Target, tRNA(adenine(34)) deaminase: MITKQEESHLKRCIELAAEALQAGDAPFGSVLVAGSGEVLKEDRNRINSLEATYHPELALAQWAAANMSEEERRQAVVYTSGEHCTMCSAAHAWAGLGRIVYASSSKQLLQWQQQQGITAKSPINSLSINEVAPDIEAQGPVAGLDEEVKALHLQAWKLRNS

Starting design, an 81-residue minibinder: MTLQEIADRLQARHVELYDESFSYFRQALAALTTDPERHAEATRQHAAVRAEILRVRGQFKETQQRLAEQRARRELGLPDQ

Predicted starting complex, target first:
Amino acid sequence: MITKQEESHLKRCIELAAEALQAGDAPFGSVLVAGSGEVLKEDRNRINSLEATYHPELALAQWAAANMSEEERRQAVVYTSGEHCTMCSAAHAWAGLGRIVYASSSKQLLQWQQQQGITAKSPINSLSINEVAPDIEAQGPVAGLDEEVKALHLQAWKLRNS
Amino acid sequence: MTLQEIADRLQARHVELYDESFSYFRQALAALTTDPERHAEATRQHAAVRAEILRVRGQFKETQQRLAEQRARRELGLPDQ
């Protein structure tokens, strides 16, 4: 069970994911929050509009590493519409960032793709956050919000097939 | 009000605004392909709420800075300003 503040940050991640979708990118959004509760950075997926590795979780990890002290990073929380992929989980761990809260899991995304008959090929193994970095405290998915994220993925796949 | 009470009220207000923002976001999304005028109106309402969120975030950041200064002065035995 997440707090109202945590739920609010996830709602913002979903809005950012929808922004990415409308721009022709993959529907992912993330928010970096300081230990104090201050929102430090918001970002979205830009894999089509900028470059293929531009995941919001990676961008936040890089920004945090360049702009925050080690203690500030340890106390920070990353909120995200979708669970960090293998690349982003590693970046999060190397940046020394704190807790992750996600609205929808990578396992759910795979299940949704399979339900749509989509065969996705990936150049990397699909690993959970804790398979990549066992010490990261991760929480999710969040019932209700995961359905909002699912709707965005369904819309994205419909646009690609039309 | 104390600085902590101000910070708490700002966080509560921020949550209220997030709920309002999400409501307009969902209205805009629902109207995207079916009702251009309703989509445009919900988008304007969403933008207005987002502007208010940014103001509240600015106030929260300022309040947190003042709280940090207050804690530092107390650790040195200095009076509040």

The site ran along the target's N-terminal helix, from K4 to Q22. On one side lay the helical residues E148, L152 and Q155, and on the other the S36–V39 loop and the strand residue E42. Binder helix 1 laid V15, Y18, F22 and F25 against the N-terminal helix, while binder helix 2 reached the target's R12, E15, E42 and loop.

All structures and effects on binding here were computed rather than measured, with each verdict reflecting how a predicted interface was rated. Each round made one or two swaps in the parent sequence, meaning the best design up to that point, and was compared with it.

Round 1, a quick pass on Y18S with R57Q: the pair seemed to hurt predicted binding badly. Binder Y18 had rested against target S8, H9 and R12, while binder R57 had touched V39 and formed a salt bridge with E42, close to the like-charged R12. The variant could not be placed reliably on the target. Serine probably left much of the ring's space empty, though this round could not separate the swaps.

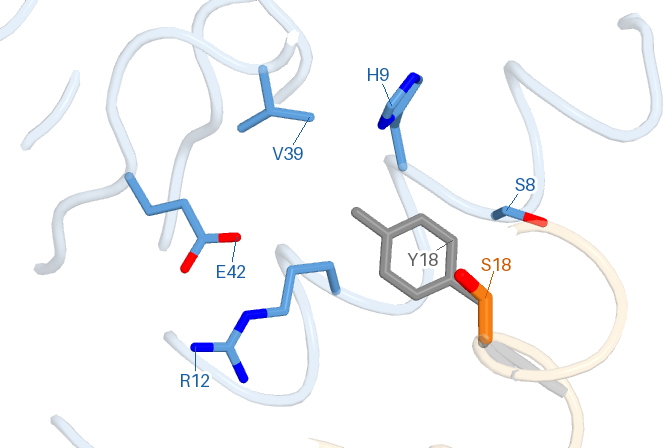
Y18S laid onto the parent's pose, with the old side chain in gray, the new one in orange and target S8, H9, R12, V39 and E42 in blue. Only one of the repeated predictions is pictured each time, with dashes for its possible hydrogen bonds; the description keeps to bonds found in a majority of the models.

In round 2, R50M was strongly unfavorable for modelled binding. From helix 2, the arginine had lain against target R12, despite their shared charge, and paired with target E42. With methionine the binder took a different pose, in which residue 50 met target K158 and L159. The salt bridge, which methionine cannot make, may have helped fix the original orientation.

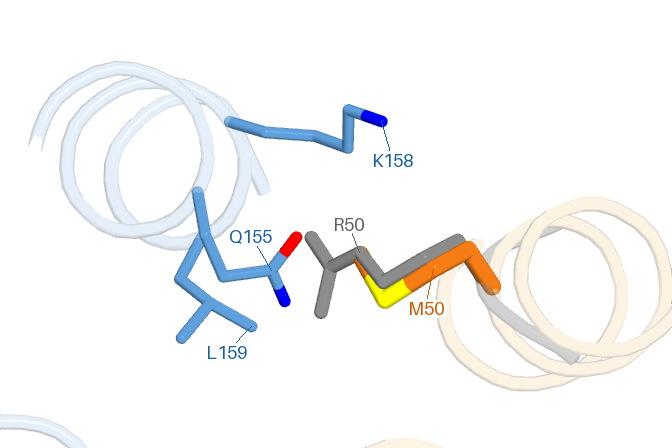
R50M with the old binder laid onto the new pose, beside target Q155, K158 and L159.

The bottom line on K61N in round 3: predicted binding was essentially unaffected. The helix 2 lysine had leaned on E38 in the target loop. Asparagine kept that contact and added a hydrogen bond to it, while binder Y18 lost touch with target H9. The extra bond brought no clear benefit, and the swap was not kept.

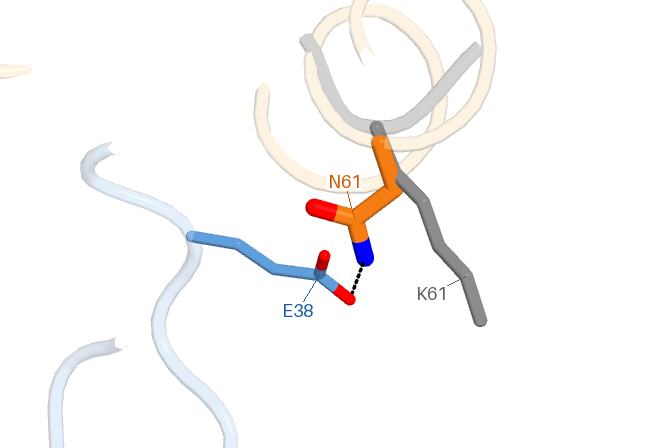
K61N beside target E38.

Round 4 paired Q11E with F25R, which appeared to hurt computed binding severely. On helix 1, Q11 had hydrogen-bonded to target Q5, and F25 had covered target I14, E15 and A18. No dependable pose emerged. Arginine might look like a partner for E15, but it was probably a poor match for the nonpolar I14 and A18. The new charge at binder position 11 could also have contributed.

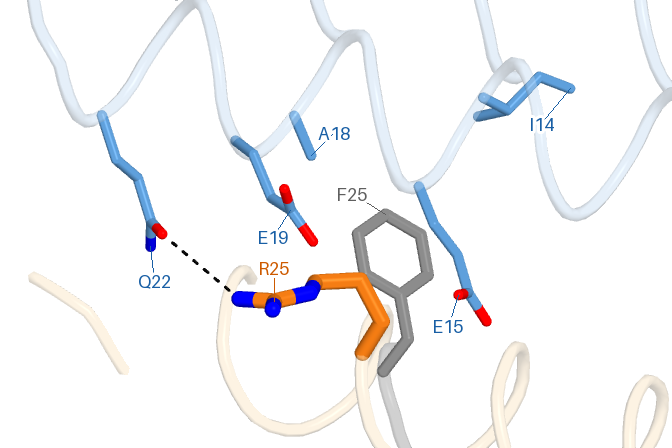
F25R with target I14, E15, A18, E19 and Q22.

In round 5, Y18F with F60V was highly unfavorable for predicted binding. Without its hydroxyl, the ring at binder position 18 held on to target S8 but left H9 and R12. Binder F60 had spread across target S36, G37 and E38, whereas the smaller valine made no lasting contact. Both positions thus gave up packing, and a new salt bridge from binder K61 to target E38 evidently did not compensate.

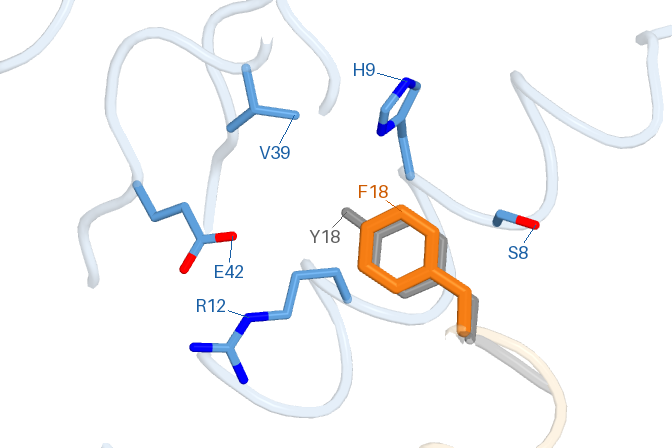
Y18F with target S8, H9, R12, V39 and E42.

Round 6 combined R26I and L29M, and the net result was little change in modelled binding. Isoleucine traded the arginine's salt bridge with target E148 for a glancing contact. Further along helix 1, L29 had only brushed target L152 and Q155, and methionine likewise brushed Q22 and Q155. The bridge therefore looked dispensable, unless methionine offset its loss. Neither swap was adopted.

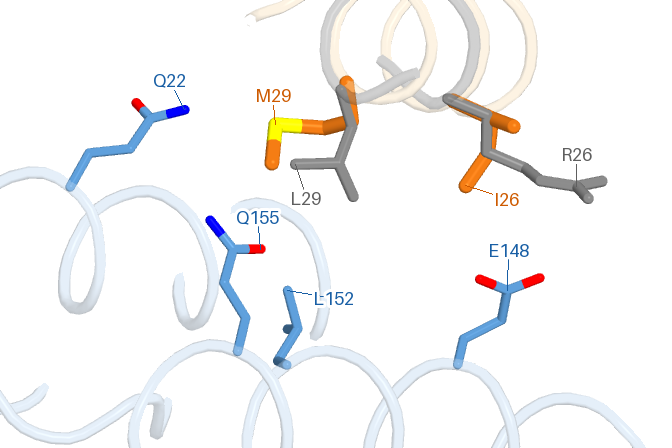
R26I and L29M with target Q22, E148, L152 and Q155.

Round 7, a quick pass on L32I: it seemed binding-neutral in the prediction. The helix 1 leucine had no persistent contact with the target, and isoleucine only grazed target Q22. Exchanging similar side chains at the rim plausibly changed too little to matter, and the starting design remained the parent sequence.

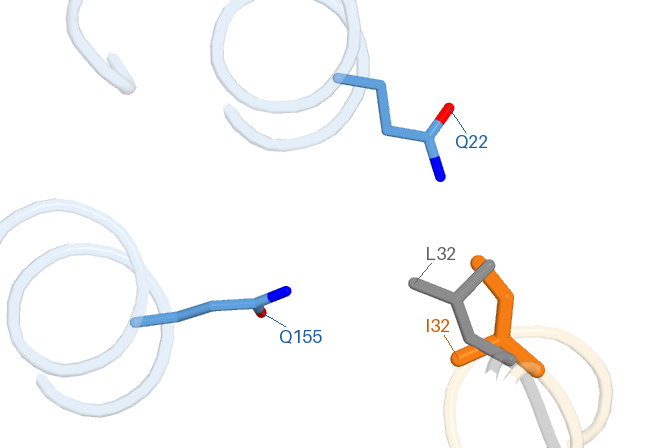
L32I near target Q22 and Q155.

In round 8, Y18F with L29K was very unfavorable for computed binding. This time phenylalanine retained the contacts with target S8, H9 and R12, and the lysine merely skimmed target E148, A151 and L152. Binder Q11 lost its hydrogen bond to target Q5. These small shifts did not explain so large a drop. Both Y18F variants had fared badly, which suggested a role for the hydroxyl, but each carried a second swap.

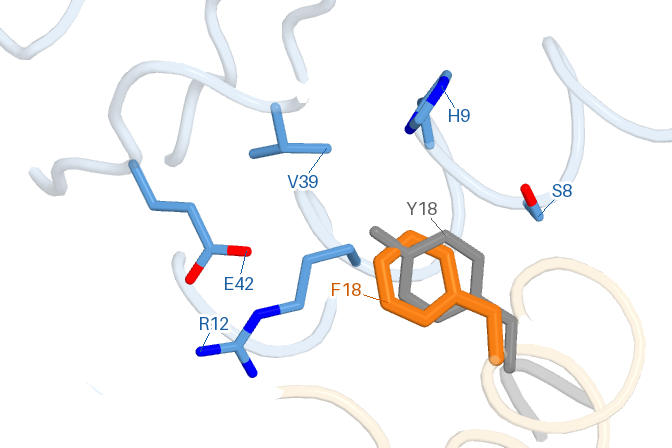
Y18F among target S8, H9, R12, V39 and E42.

The bottom line on S21A in round 9: improved predicted binding. The helix 1 serine had hydrogen-bonded to target E15, which alanine hardly reached. Hydrogen bonds from binder Q11 to target Q5 and between binder F22 and target E15 also disappeared, so the contacts alone did not account for the gain. Alanine favors helices and is cheaper to bury than serine, either of which may have helped. S21A entered the parent sequence.

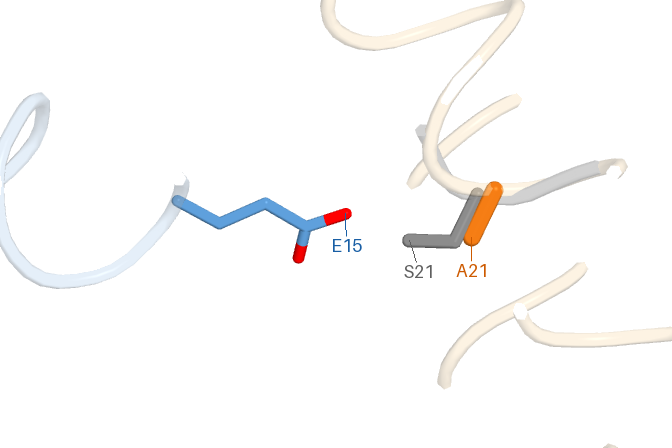
S21A beside target E15.

Round 10 introduced D19I with R26V, which seemed to do great harm to modelled binding. These helix 1 positions had formed salt bridges, D19 with target K11 and R26 with target E148. With both made nonpolar, the binder found no convincing placement. Since round 6 had tolerated losing the E148 bridge, suspicion fell more on D19I, although adding two β-branched residues could also have weakened the helix.

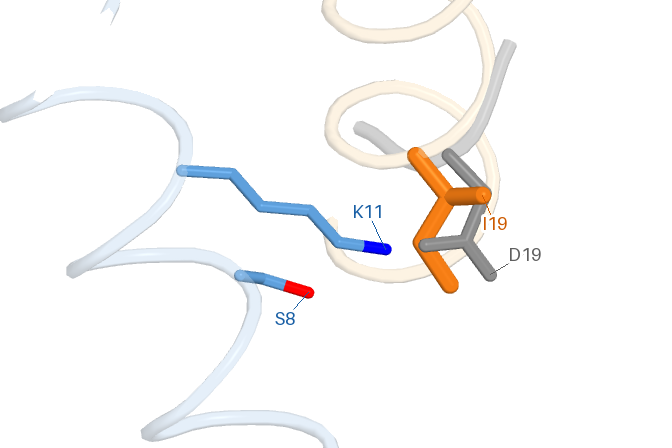
D19I laid onto the parent's pose, near target S8 and K11.

In round 11, L29Y with F60H was unfavorable for predicted binding. Tyrosine turned the leucine's faint contacts into packing against target L152 and Q155, with a hydrogen bond to Q155. Histidine, however, kept only a light touch on S36 of the target loop that F60 had covered, and binder Q64 slipped off S36. The weaker hold on the loop probably outweighed the gains, which also included binder Q11 bonding to target Q5 and binder K61 pairing with target E38. Neither swap was tested alone.

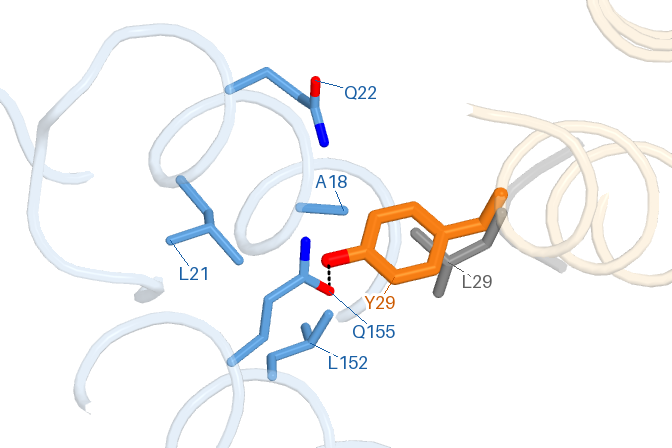
L29Y with target A18, L21, Q22, L152 and Q155.

For D19L with F22N in round 12, the upshot was much poorer computed binding. Binder D19 had paired with target K11, and binder F22 had nestled among target K11, I14, E15 and E148. The variant had no trustworthy pose. Leucine cannot form a salt bridge and asparagine lacks a broad nonpolar face, so either loss could have been responsible.

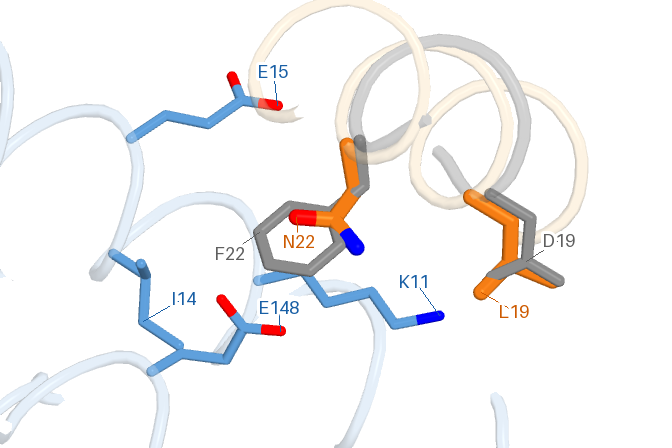
F22N and D19L laid onto the parent's pose, with target K11, I14, E15 and E148.

Round 13, a quick pass on F25K with R50S: predicted binding appeared to suffer greatly. The swaps removed the ring over target I14, E15 and A18 and the arginine that reached target R12 and E42, and the binder's placement became uncertain. This echoed rounds 2 and 4, and was consistent with a need for nonpolar bulk at binder position 25, a long cation at 50, or both.

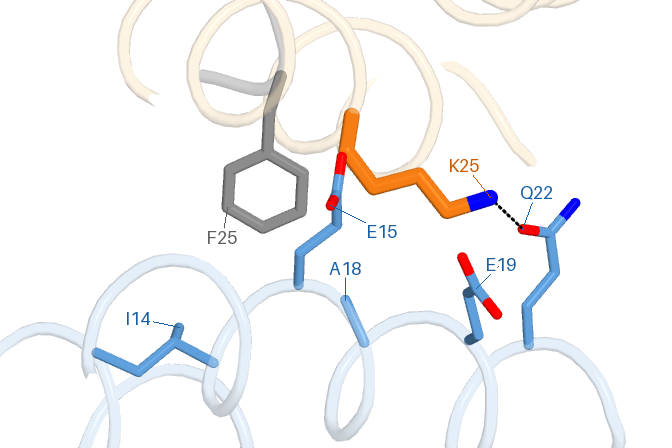
F25K with target I14, E15, A18, E19 and Q22.

In round 14, Q64M was about neutral for modelled binding. The helix 2 glutamine had sat against target S36, which methionine only grazed, and binder R57 was no longer close to target R12. This peripheral contact with S36 appeared to contribute little, and the parent sequence kept Q64.

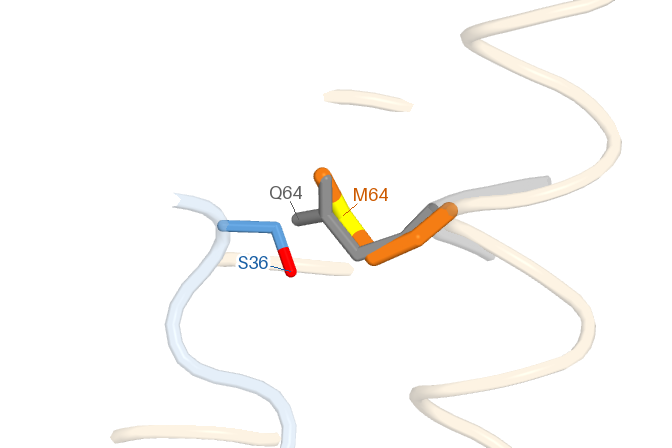
Q64M beside target S36.

The bottom line on P79S in round 15: no real change in predicted binding. Position 79 lay in a loop near the binder's C-terminus, where neither proline nor serine engaged the target consistently. Any added flexibility was presumably too remote to matter, and the swap was dropped.

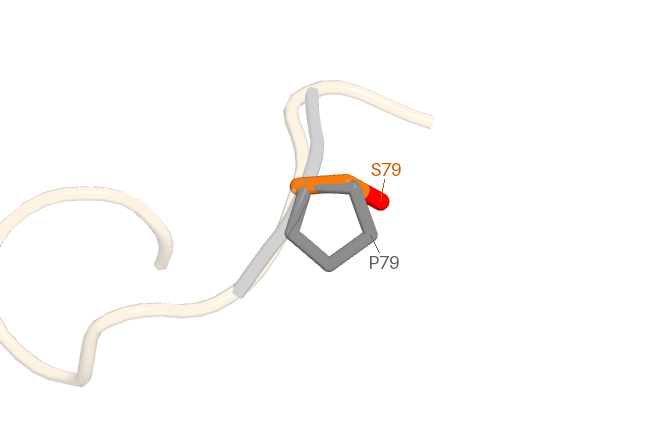
P79S, with no target residue near enough to be drawn.

Round 16 brought R26K with R57Q, which seemed to help computed binding. Lysine preserved the salt bridge to target E148. Glutamine stayed against target V39, giving up the bridge to E42 but also removing a positive charge beside target R12. Less repulsion was a plausible reason, especially as binder R50 still paired with E42. However, R57 had moved away from R12 in round 14 without a gain, and the credit could not be divided between the swaps. Both joined the parent sequence. In hindsight, Y18S became the likelier cause of the drop in round 1.

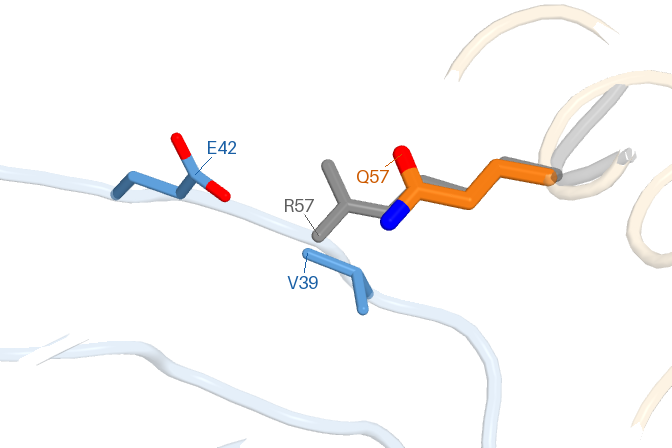
R57Q with target V39 and E42.

In round 17, A21K was strongly unfavorable for predicted binding. Where alanine had scarcely met target E15, lysine lay against it and formed a salt bridge. It also brought a positive charge close to target R12, and binder R50 lost both its packing on R12 and its bridge to E42. The long cation apparently gained its ion pair by disturbing a more valuable arrangement, and alanine stayed.

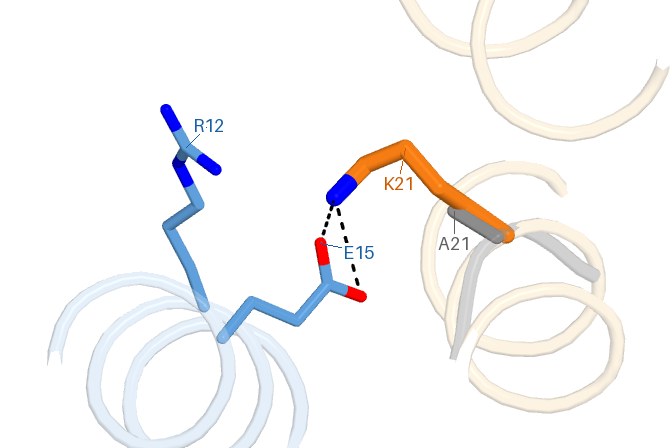
A21K with target R12 and E15.

The best design overall came from round 16 and carried S21A, R26K and R57Q. It was predicted to bind far better than the starting design, with a confidently modelled interface.

Final sequence: MTLQEIADRLQARHVELYDEAFSYFKQALAALTTDPERHAEATRQHAAVRAEILRVQGQFKETQQRLAEQRARRELGLPDQ

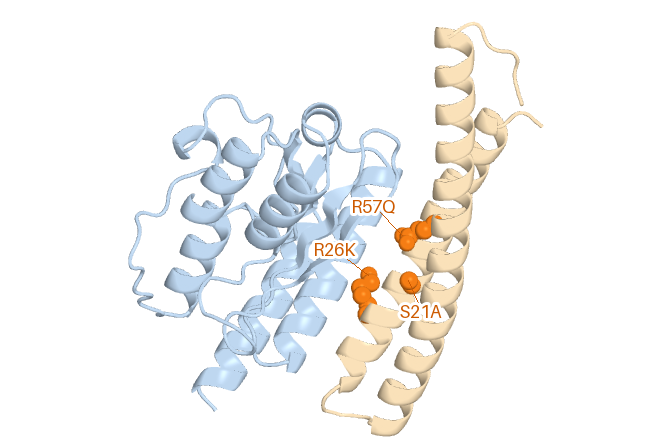
The whole final complex, with the target in pale blue, the binder in pale orange and the side chains changed by S21A, R26K and R57Q as orange spheres.

Against this target, the predictions favored an aromatic face on binder helix 1: Y18 against target S8 and R12, F22 against K11, I14 and E148, and F25 over I14, E15 and A18. They also favored an acidic binder residue 19 opposite target K11 and, on helix 2, an arginine at 50 reaching target E42 and a phenylalanine at 60 across the S36–E38 loop. Every variant altering one of these did worse, though only R50 was changed alone. Binder V15, on target K4 and Q5, and binder H46, on target E15, remained in the interface but were never varied.

Around that core, the preferred binder had a small alanine at 21, plus lysine at 26 facing target E148 together with neutral glutamine at 57 against target V39. The single swaps at binder positions 32, 61, 64 and 79 made little difference. The predictions argued against shrinking the aromatics or making them polar or charged, removing the Y18 hydroxyl, making position 19 nonpolar, and crowding more positive charge near target R12. An added hydrogen bond or salt bridge was not enough to improve predicted binding when established contacts were lost along with it.